# Designing a nanobody against a Succinatimonas anti-sigma factor antagonist

The target is an anti-sigma factor antagonist from Succinatimonas, or possibly one domain of it.

Target sequence: MKITPENFEKYTILTVEGRVDATTAETFYTQTAEFLEKDNKPLLLDFSNLEYISSAGLRSVLKIAKNCQTKHLFFACFALQKPVADVFKFSGFNTIIKIFADKDSAIASLTC

Starting nanobody, numbered sequentially along the chain: EVQLVESGGGLVQAGGSLRLSCVASGITIRDNLMAWYRQPPGNERDWVATILDELFVVADSVKGRFTVSRDNAKNTLYLQMNSLEPEDTATYYCWDFEHQIWGQGTLVTVSS

Backbone model:
């Protein structure tokens, strides 16, 4: 699992590659929380190269979403591959986590 | 052998209540994303509720009427259904995301 940050003036994009499973979920959470704490800006997760997410990974995403909510910061995920998108849809977590088809759609929503 | 076995279904009058159970064997559900689905007669499976840790979400159609909980000591997931309506008539299934398995289902019939 690899996280690549892109820090823009008004938001941060984190590109997440590989797998967020029981062995990587804590690292995913810790690194993402550090960017959020340091930059204190809207946060977008690029899941275009995310191949798999476990229950532990979903828990980490939910904790990040709650952190952003507490800080009144926009949080969203985008470009989910179908197996991962199905997990969010079938779990109903797409009703509490904003999910967009692509980067442009996610960035456009920041005007809220 | 990994199994999910639902129980607690039956015939109930509109306005009544039922509690469904889903007992897991061969796996521990403590840290898993677990969900309830239902399949009305002649229709596809619809998502009803999801639980991960102490967080649960429910479909809009059952909000305020259904709650989800689990007992980790008994390795059991529960669905508490209150204020039942005829439209809640369906076979109810539990789902374990981590292992991608379904139970056999338990039939709930709500009469007017």
């Amino acid at each position: 699992m690899k996280i690549t940050p892109e820090n823009f003036e008004k938001y941060t994009i984190l590109t997440v590659e590989g797998r967020v499973d029981a062995t990587t979920a804590e690292t995913f959470y810790t690194q993402t929380a550090e960017f959020l704490e340091k930059d204190n800006k809207p946060l977008l997760l690029d899941f275009s190269n995310l191949e798999y997410i476990s229950s532990a990974g979903l828990r980490s995403v939910l904790k990040i979403a709650k952190n952003c909510q507490t800080k009144h910061l926009f949080f969203a995920c985008f470009a989910l591959q179908k197996p991962v998108a199905d997990v969010f849809k079938f779990s109903g977590f797409n009703t509490i986590i904003k999910i967009f088809a692509d980067k442009d759609s996610a960035i456009a929503s920041l005007t809220c | 052998e990994v199994q999910l076995v639902e129980s607690g279904g039956g015939l109930v009058q509109a306005g009544g209540s039922l509690r469904l159970s889903c007992v897991a064997s061969g796996i521990t559900i403590r840290d898993n994303l677990m969900a309830w689905y239902r399949q009305p007669p002649g229709n596809e499976r619809d998502w009803v509720a999801t639980i991960l840790d102490e967080l649960f979400v429910v479909a809009d159609s059952v909000k305020g009427r259904f709650t989800v909980s689990r007992d980790n000591a008994k390795n059991t997931l529960y669905l508490q259904m209150n204020s039942l309506e005829p439209e809640d008539t369906a076979t109810y299934y539990c789902w374990d995301f981590e292992h991608q398995i379904w139970g056999q289902g338990t039939l709930v019939t709500v009469s007017s």

All structures and changes in binding described here are computed predictions, not measurements.

Step 1. The nanobody receives Val57→Leu/Phe97→Tyr. Val57, in CDR2, rests on the target's Phe93 and Ile96, while Phe97, in CDR3, lies against its Ile53, Ser54, Ser55 and Val87. The pair is expected to help and becomes the running best. Tyr97 keeps Ser54 and Val87 and adds a hydrogen bond to the backbone of Ile53, a plausible use of its hydroxyl. Leu57 touches only Ile96, which the binder's Leu55 now also reaches. Either mutation could be responsible for the gain.

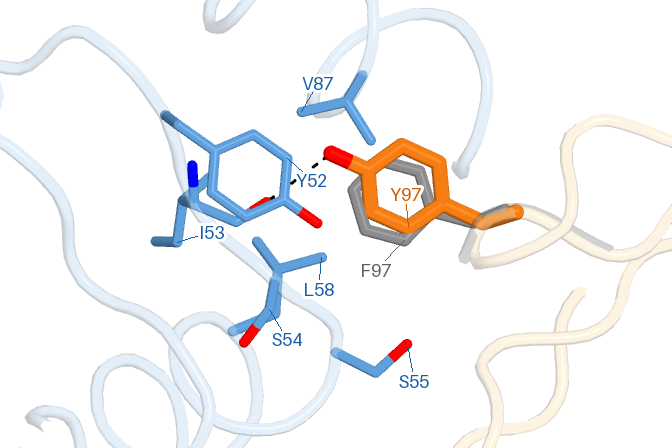
Phe97→Tyr near the target's Ile53, Ser54, Ser55 and Val87, with the old side chain in gray, the new one in orange and target residues in blue. Each close-up shows one of several predicted models, with close polar atoms joined by dashes; some don't hold up in repeat predictions, and the text doesn't count them.

Step 2. Asn32→Asp alters a CDR1 residue that only grazes the target's Ser55. This is expected to help, and it is carried forward. Asp32 makes the same faint contact, so the contacts do not explain the gain. Its negative charge may suit a surface that carries the target's Arg59.

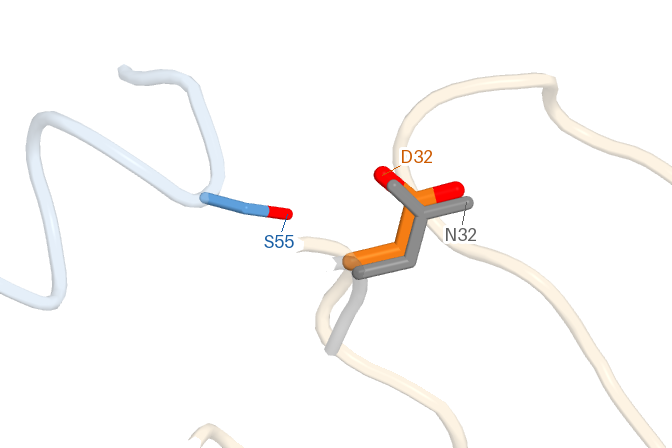
Asn32→Asp beside the target's Ser55.

Step 3. Tyr97→Leu replaces the ring that touches the target's Ser54 and Val87 and hydrogen-bonds to its Ile53 backbone. The mutation is expected to hurt and is dropped. Leu97 retains only Val87, probably because it is shorter and has no polar group to offer the backbone.

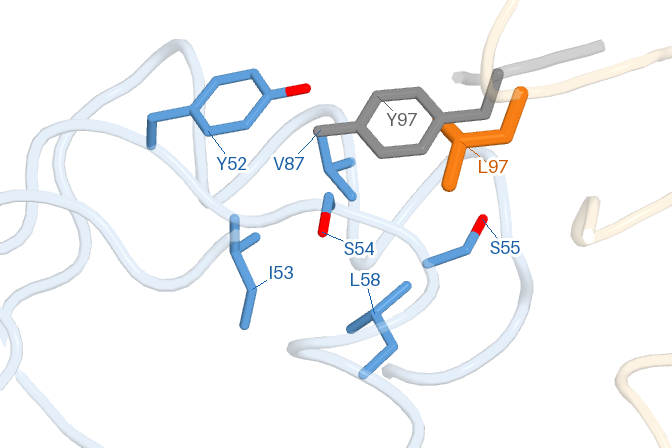
Tyr97→Leu among the target's Ile53, Ser54, Ser55 and Val87.

Step 4. Tyr97→Trp puts a larger ring against the same three target residues. This too is expected to hurt, so tyrosine stays. Trp97 contacts only Val87, and the hydrogen bond is gone. Aromatic bulk alone apparently cannot replace a well-placed hydroxyl.

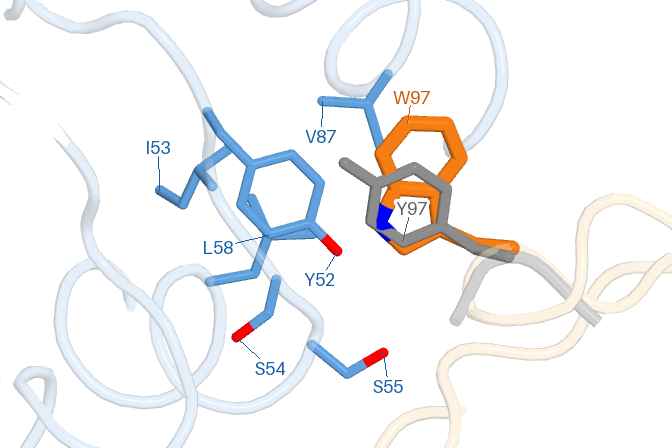
Tyr97→Trp with the target's Ile53, Ser54, Leu58 and Val87.

Step 5. Next comes Asp32→Leu/Leu57→Val. Asp32 brushes the target's Ser55, and in the model of the running best Leu57 sits on its Gly92 and Phe93. The pair is expected to hurt badly and is discarded. Leu32 skims Ser55 and Arg59, Val57 lies on Phe93 and Ile96, and the binder's Leu55 loses both of those partners. Removing the charge at position 32 may contribute, as may the rearranged CDR2 packing.

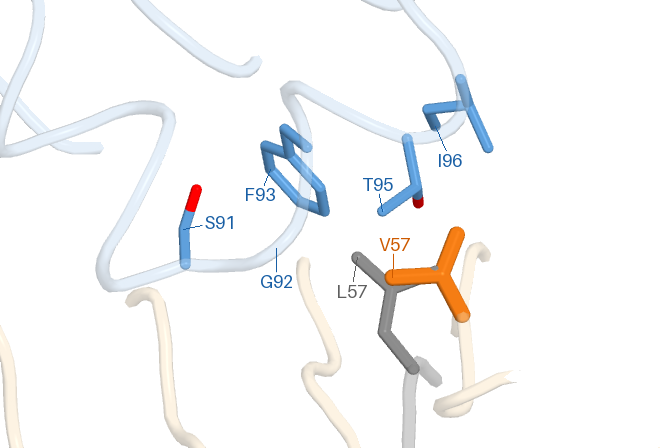
Leu57→Val near the target's Gly92, Phe93 and Ile96.

Step 6. Asp31→His/Asp32→Tyr/Leu33→Trp/Leu52→Ile changes CDR1 and CDR2 together. Asp31 and Leu33 make backbone hydrogen bonds to the target's Arg59 and Ser55, respectively. Asp32 grazes Ser55, Leu33 also touches Ser91, and Leu52 nestles against Leu58, Arg59 and Phe93. The set is expected to hurt severely and is not kept. No reliable binding arrangement emerges, so new contacts cannot be read. Three consecutive rings may crowd CDR1, which also loses two negative charges.

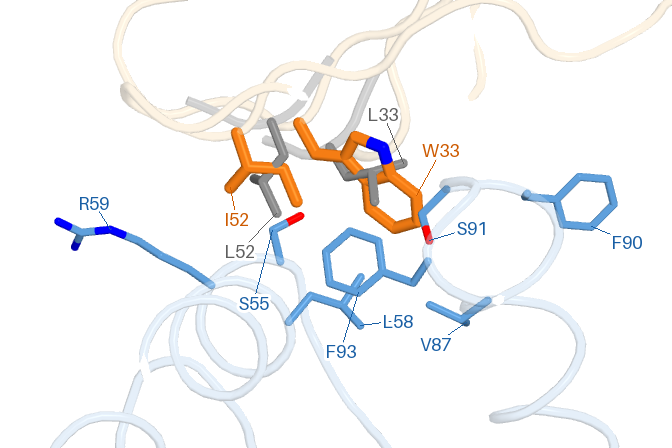
Leu33→Trp/Leu52→Ile with the target's Ser55, Leu58, Arg59, Ser91 and Phe93.

Step 7. In Asp53→Pro/Leu57→Val, the CDR2 aspartate being replaced forms a salt bridge with the target's Arg59, and the leucine covers its Gly92 and Phe93. Together they are expected to hurt greatly, leaving the running best unchanged. Pro53 merely leans on Arg59, and Val57 touches only Ile96. The binder's Glu54 takes over the salt bridge, but Asp31 loses its hydrogen bond and Leu52 loses the target's Leu58 and Phe93. Proline may distort the loop, though its effect is not isolated.

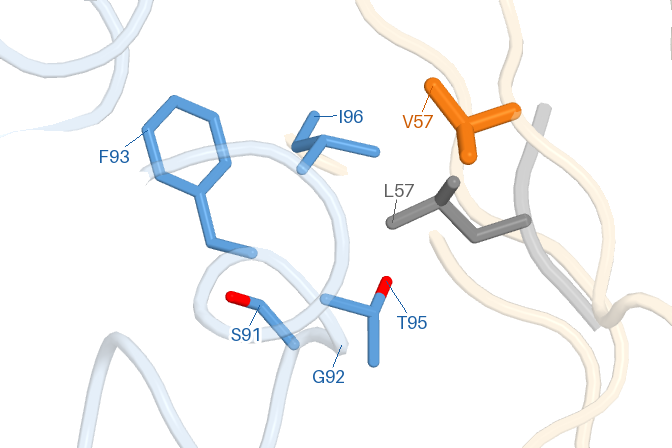
Leu57→Val alongside the target's Ser91, Gly92, Phe93 and Ile96.

Step 8. Leu33→Phe enlarges the CDR1 residue that touches the target's Ser91 and bonds through its backbone to Ser55. Phenylalanine is expected to hurt, and leucine is retained. Phe33 keeps both interactions and reaches Leu58 and Val87 as well. The added contacts do not explain the loss, but a rigid ring may fit this space less comfortably.

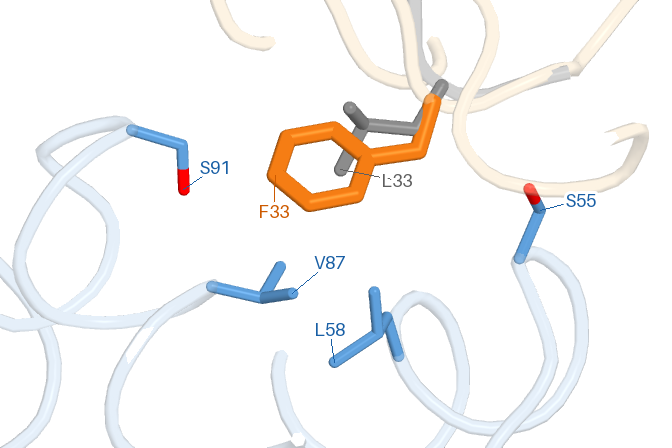
Leu33→Phe among the target's Ser55, Leu58, Val87 and Ser91.

Step 9. Leu57→Ile/Tyr97→Phe reshapes the side chain on the target's Gly92 and Phe93 and removes the hydroxyl from the residue bonded to its Ile53 backbone. The combination is expected to hurt and is set aside. Phe97 touches Ser54, Ser55 and Val87 without the hydrogen bond. Ile57 adds Ile96, while the binder's Leu52 and Leu55 both lose Phe93 and Leu55 also loses Ile96. The missing bond fits steps 3 and 4, but the CDR2 changes may matter too.

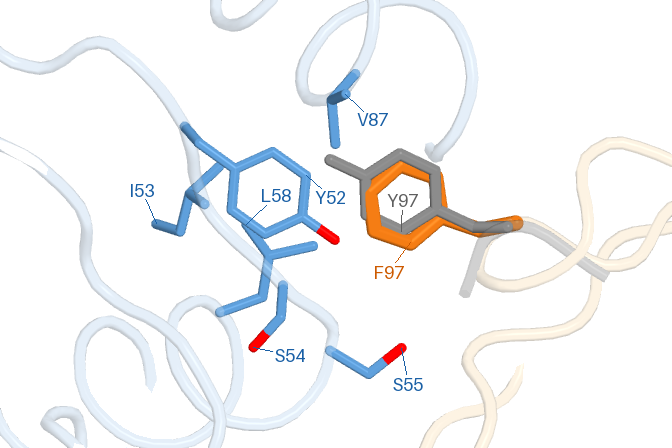
Tyr97→Phe near the target's Ile53, Ser54, Ser55 and Val87.

Step 10. Asp31→Glu lengthens a residue whose link to the target's Arg59 is a backbone hydrogen bond. Little change in binding is expected, and Asp31 stays. Glu31 keeps that bond and adds a salt bridge to Arg59. The bridge may bring little because the binder's Asp53 already pairs with this arginine.

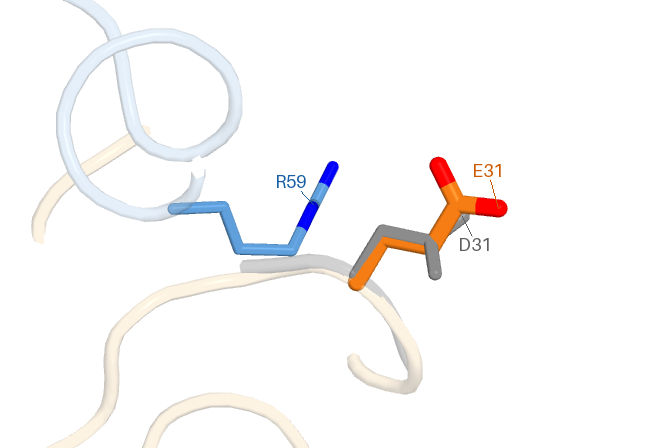
Asp31→Glu beside the target's Arg59.

Step 11. Leu33→Val/Leu57→Tyr alters two leucines, the first against the target's Ser55 and Ser91 and the second against its Gly92 and Phe93. This is expected to hurt badly and is not adopted. The complex can no longer be modelled with confidence. Valine may underfill one site, or tyrosine may overfill the other.

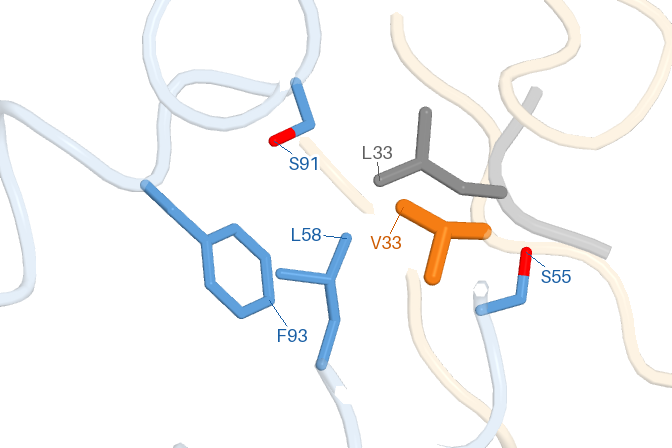
Leu33→Val with the target's Ser55, Leu58, Ser91 and Phe93.

Step 12. Glu98→Asp shortens a CDR3 residue that hydrogen-bonds to both the backbone and the side chain of the target's Ser55. The shorter acid is expected to help and joins the running best. Asp98 preserves both bonds and now fits snugly against the serine. With one less rotatable bond, it probably gives up less freedom in making the same interactions.

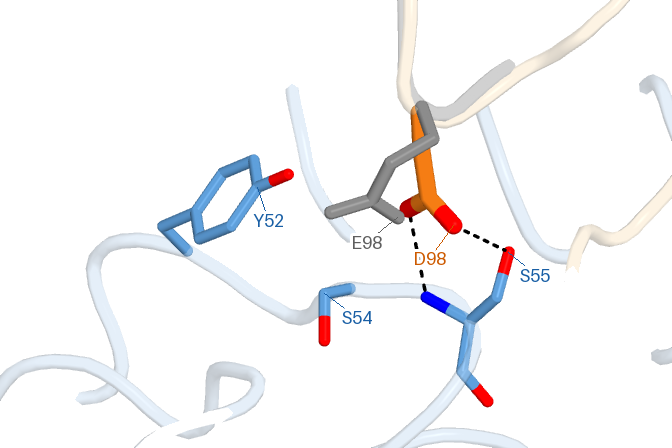
Glu98→Asp near the target's Tyr52, Ser54 and Ser55.

Step 13. Asp31→Gly removes the side chain from the residue that bonds to the target's Arg59 through its backbone. It is expected to make no real difference and is not carried forward. Gly31 makes the same bond. Together with step 10, this suggests that the main chain does the work here.

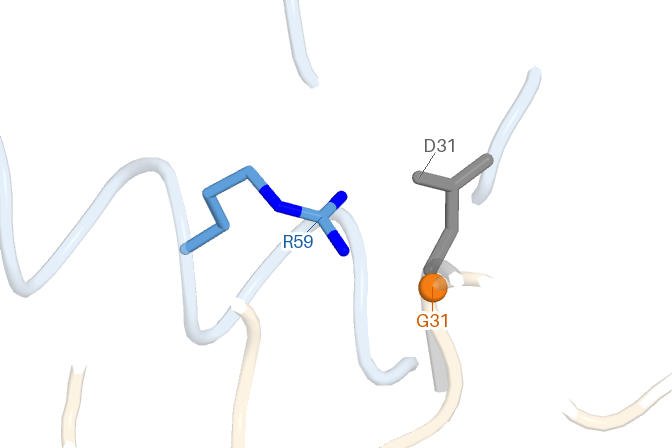
Asp31→Gly next to the target's Arg59.

Step 14. The mutations are Leu55→Phe/Phe56→Thr/Tyr97→Leu/Gln100→Asn. Leu55, in CDR2, lies on the target's Leu62, Phe93 and Ile96. Tyr97 bonds to its Ile53 backbone and touches Ser54, Leu58 and Val87, while the binder's Phe56 and Gln100 have no consistent contact. The set is expected to help, and all four enter the running best. Phe55 covers the same hydrophobic patch, Leu97 touches only Val87, and Thr56 and Asn100 still make no lasting contact. The binder's Trp95 now meets the target's Phe90. Since Tyr97→Leu alone was unfavorable in step 3, the other mutations probably outweigh it or change its setting. The larger hydrophobic surface of Phe55 is one candidate, but it is never tested alone.

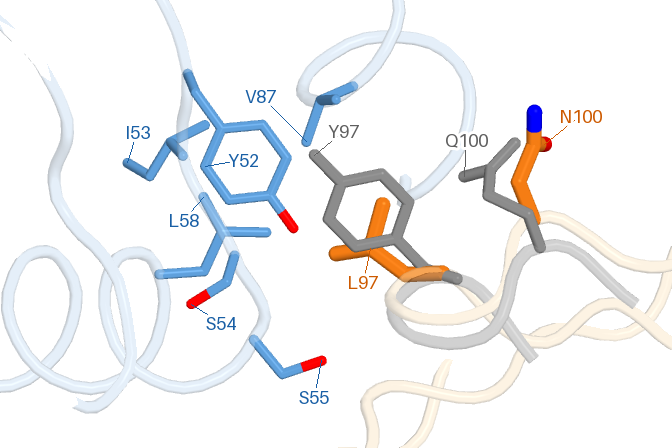
Tyr97→Leu/Gln100→Asn with the target's Ile53, Ser54, Ser55, Leu58 and Val87.

Step 15. Asp31→Asn/Asp32→Thr/Leu33→Phe/Asp53→Tyr removes three acids and adds two rings. Asp31 and Asp53 engage the target's Arg59, Asp32 grazes its Ser55, and Leu33 bonds to Ser55 while resting on Ser91 and Phe93. These mutations are expected to hurt greatly and are dropped. Asn31 loses steady contact, Thr32 still grazes Ser55, and Phe33 adds packing on Ser55 and Leu58. Tyr53 lies against Arg59 without a salt bridge. The lost charges and the ring already disfavored in step 8 could both contribute.

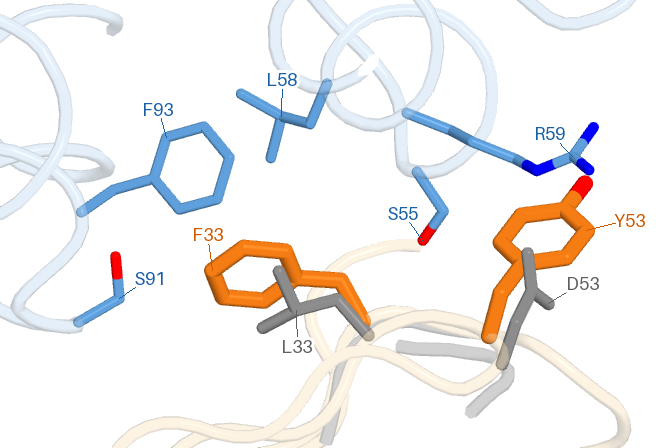
Leu33→Phe/Asp53→Tyr near the target's Ser55, Leu58, Arg59, Ser91 and Phe93.

Step 16. Leu97→Asn puts a polar side chain where leucine touches the target's Val87. Asparagine is expected to hurt, so Leu97 remains. Asn97 only brushes Ile53, Ser54, Ser55, Leu58 and Val87. It seems to give up hydrophobic contact without reaching the backbone as tyrosine did.

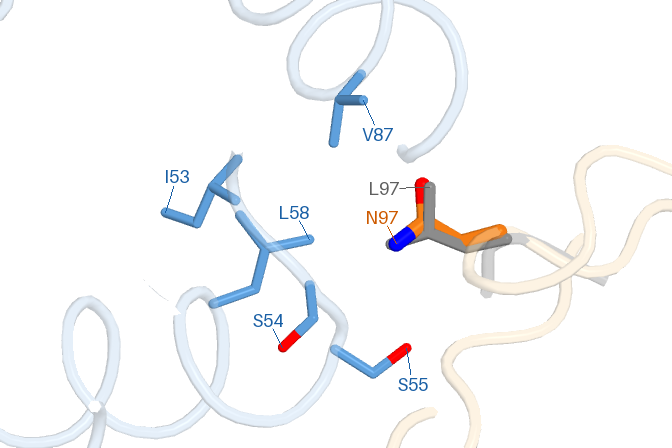
Leu97→Asn among the target's Ile53, Ser54, Ser55, Leu58 and Val87.

Step 17. Trp95→Met replaces the CDR3 ring that packs against the target's Phe90. This single mutation is expected to hurt severely and is discarded. Met95 makes no stable contact, the framework's Tyr37 stops packing on Phe90, and the binder's Leu33 loses its hydrogen bond to Ser55. Tryptophan probably both cradles Phe90 and supports the neighboring binder residues.

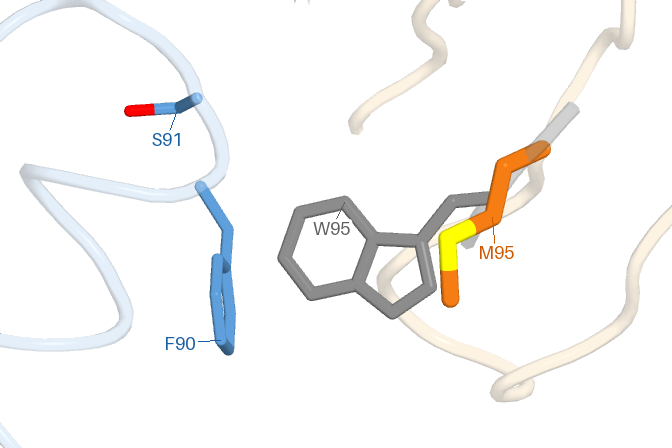
Trp95→Met beside the target's Phe90 and Ser91.

Step 18. Leu52→Trp/Asp53→Tyr places two rings in CDR2, where Leu52 touches the target's Leu58 and Arg59 and Asp53 pairs with that arginine. The pair is expected to hurt badly and is not kept. Trp52 lies on Leu62 and Phe93 instead, and Tyr53 on Ala56 and Arg59. The binder's Glu54 picks up the salt bridge, but Asp31 loses its hydrogen bond, and both Leu33 and Phe55 lose Phe93. The added bulk may displace contacts that fitted well.

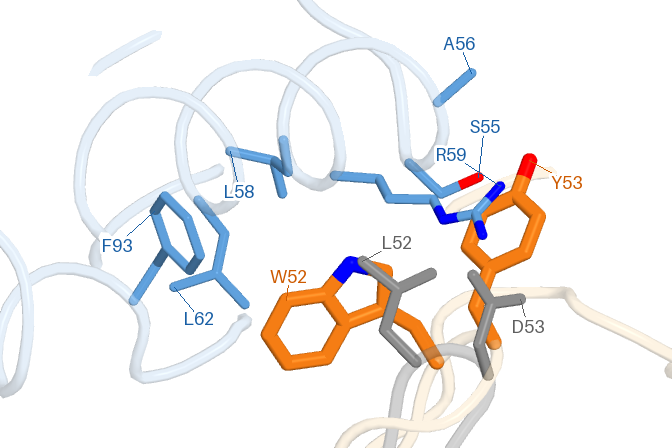
Leu52→Trp/Asp53→Tyr with the target's Ala56, Leu58, Arg59, Leu62 and Phe93.

The best design overall is the one from step 14. Relative to the start it carries Asn32→Asp/Leu55→Phe/Phe56→Thr/Val57→Leu/Phe97→Leu/Glu98→Asp/Gln100→Asn. It is predicted to bind far better, and its interface is modelled with confidence.

Final sequence: EVQLVESGGGLVQAGGSLRLSCVASGITIRDDLMAWYRQPPGNERDWVATILDEFTLVADSVKGRFTVSRDNAKNTLYLQMNSLEPEDTATYYCWDLDHNIWGQGTLVTVSS

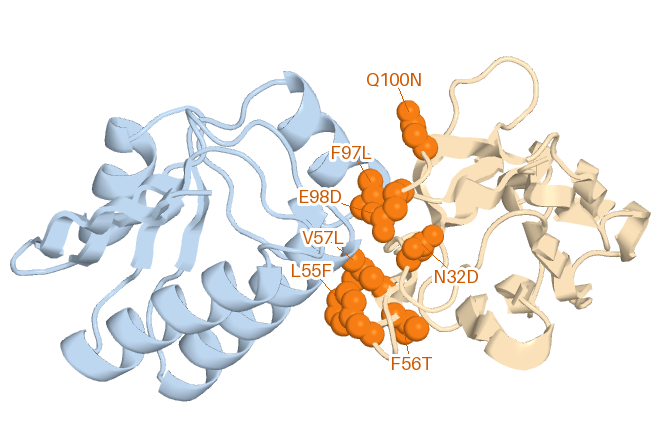
The final complex, with the target in pale blue, the nanobody in pale orange and the side chains that differ from the start as orange spheres.

The predictions favor a binder that combines hydrophobic packing with a few precise polar contacts. Around the target's Phe90 they favor aromatic residues, with Trp95 packing against it and Tyr37 also bonding to its backbone. Trp47 and Thr50 hold the adjacent Ser91 and Gly92, although these two and Tyr37 are never varied. The target's Leu62, Phe93 and Ile96 suit hydrophobic side chains, here Phe55 and Leu57. Its Val87 is served by Leu97, although tyrosine, which also bonds to the Ile53 backbone, is preferred in the one direct comparison.

On the polar side, the predictions favor a short acid, Asp98, at the target's Ser55, with Asp32 nearby. Asp53 pairs with the target's Arg59, and every design lacking it fares much worse, though always with other mutations present. Position 31 works through its backbone and tolerates glutamate or glycine. Leucines at binder positions 33 and 52 fare better than the alternatives tried. The changes to avoid are rings at those two positions, tryptophan or asparagine at 97, loss of Trp95, and stripping several acids from CDR1 and CDR2 at once.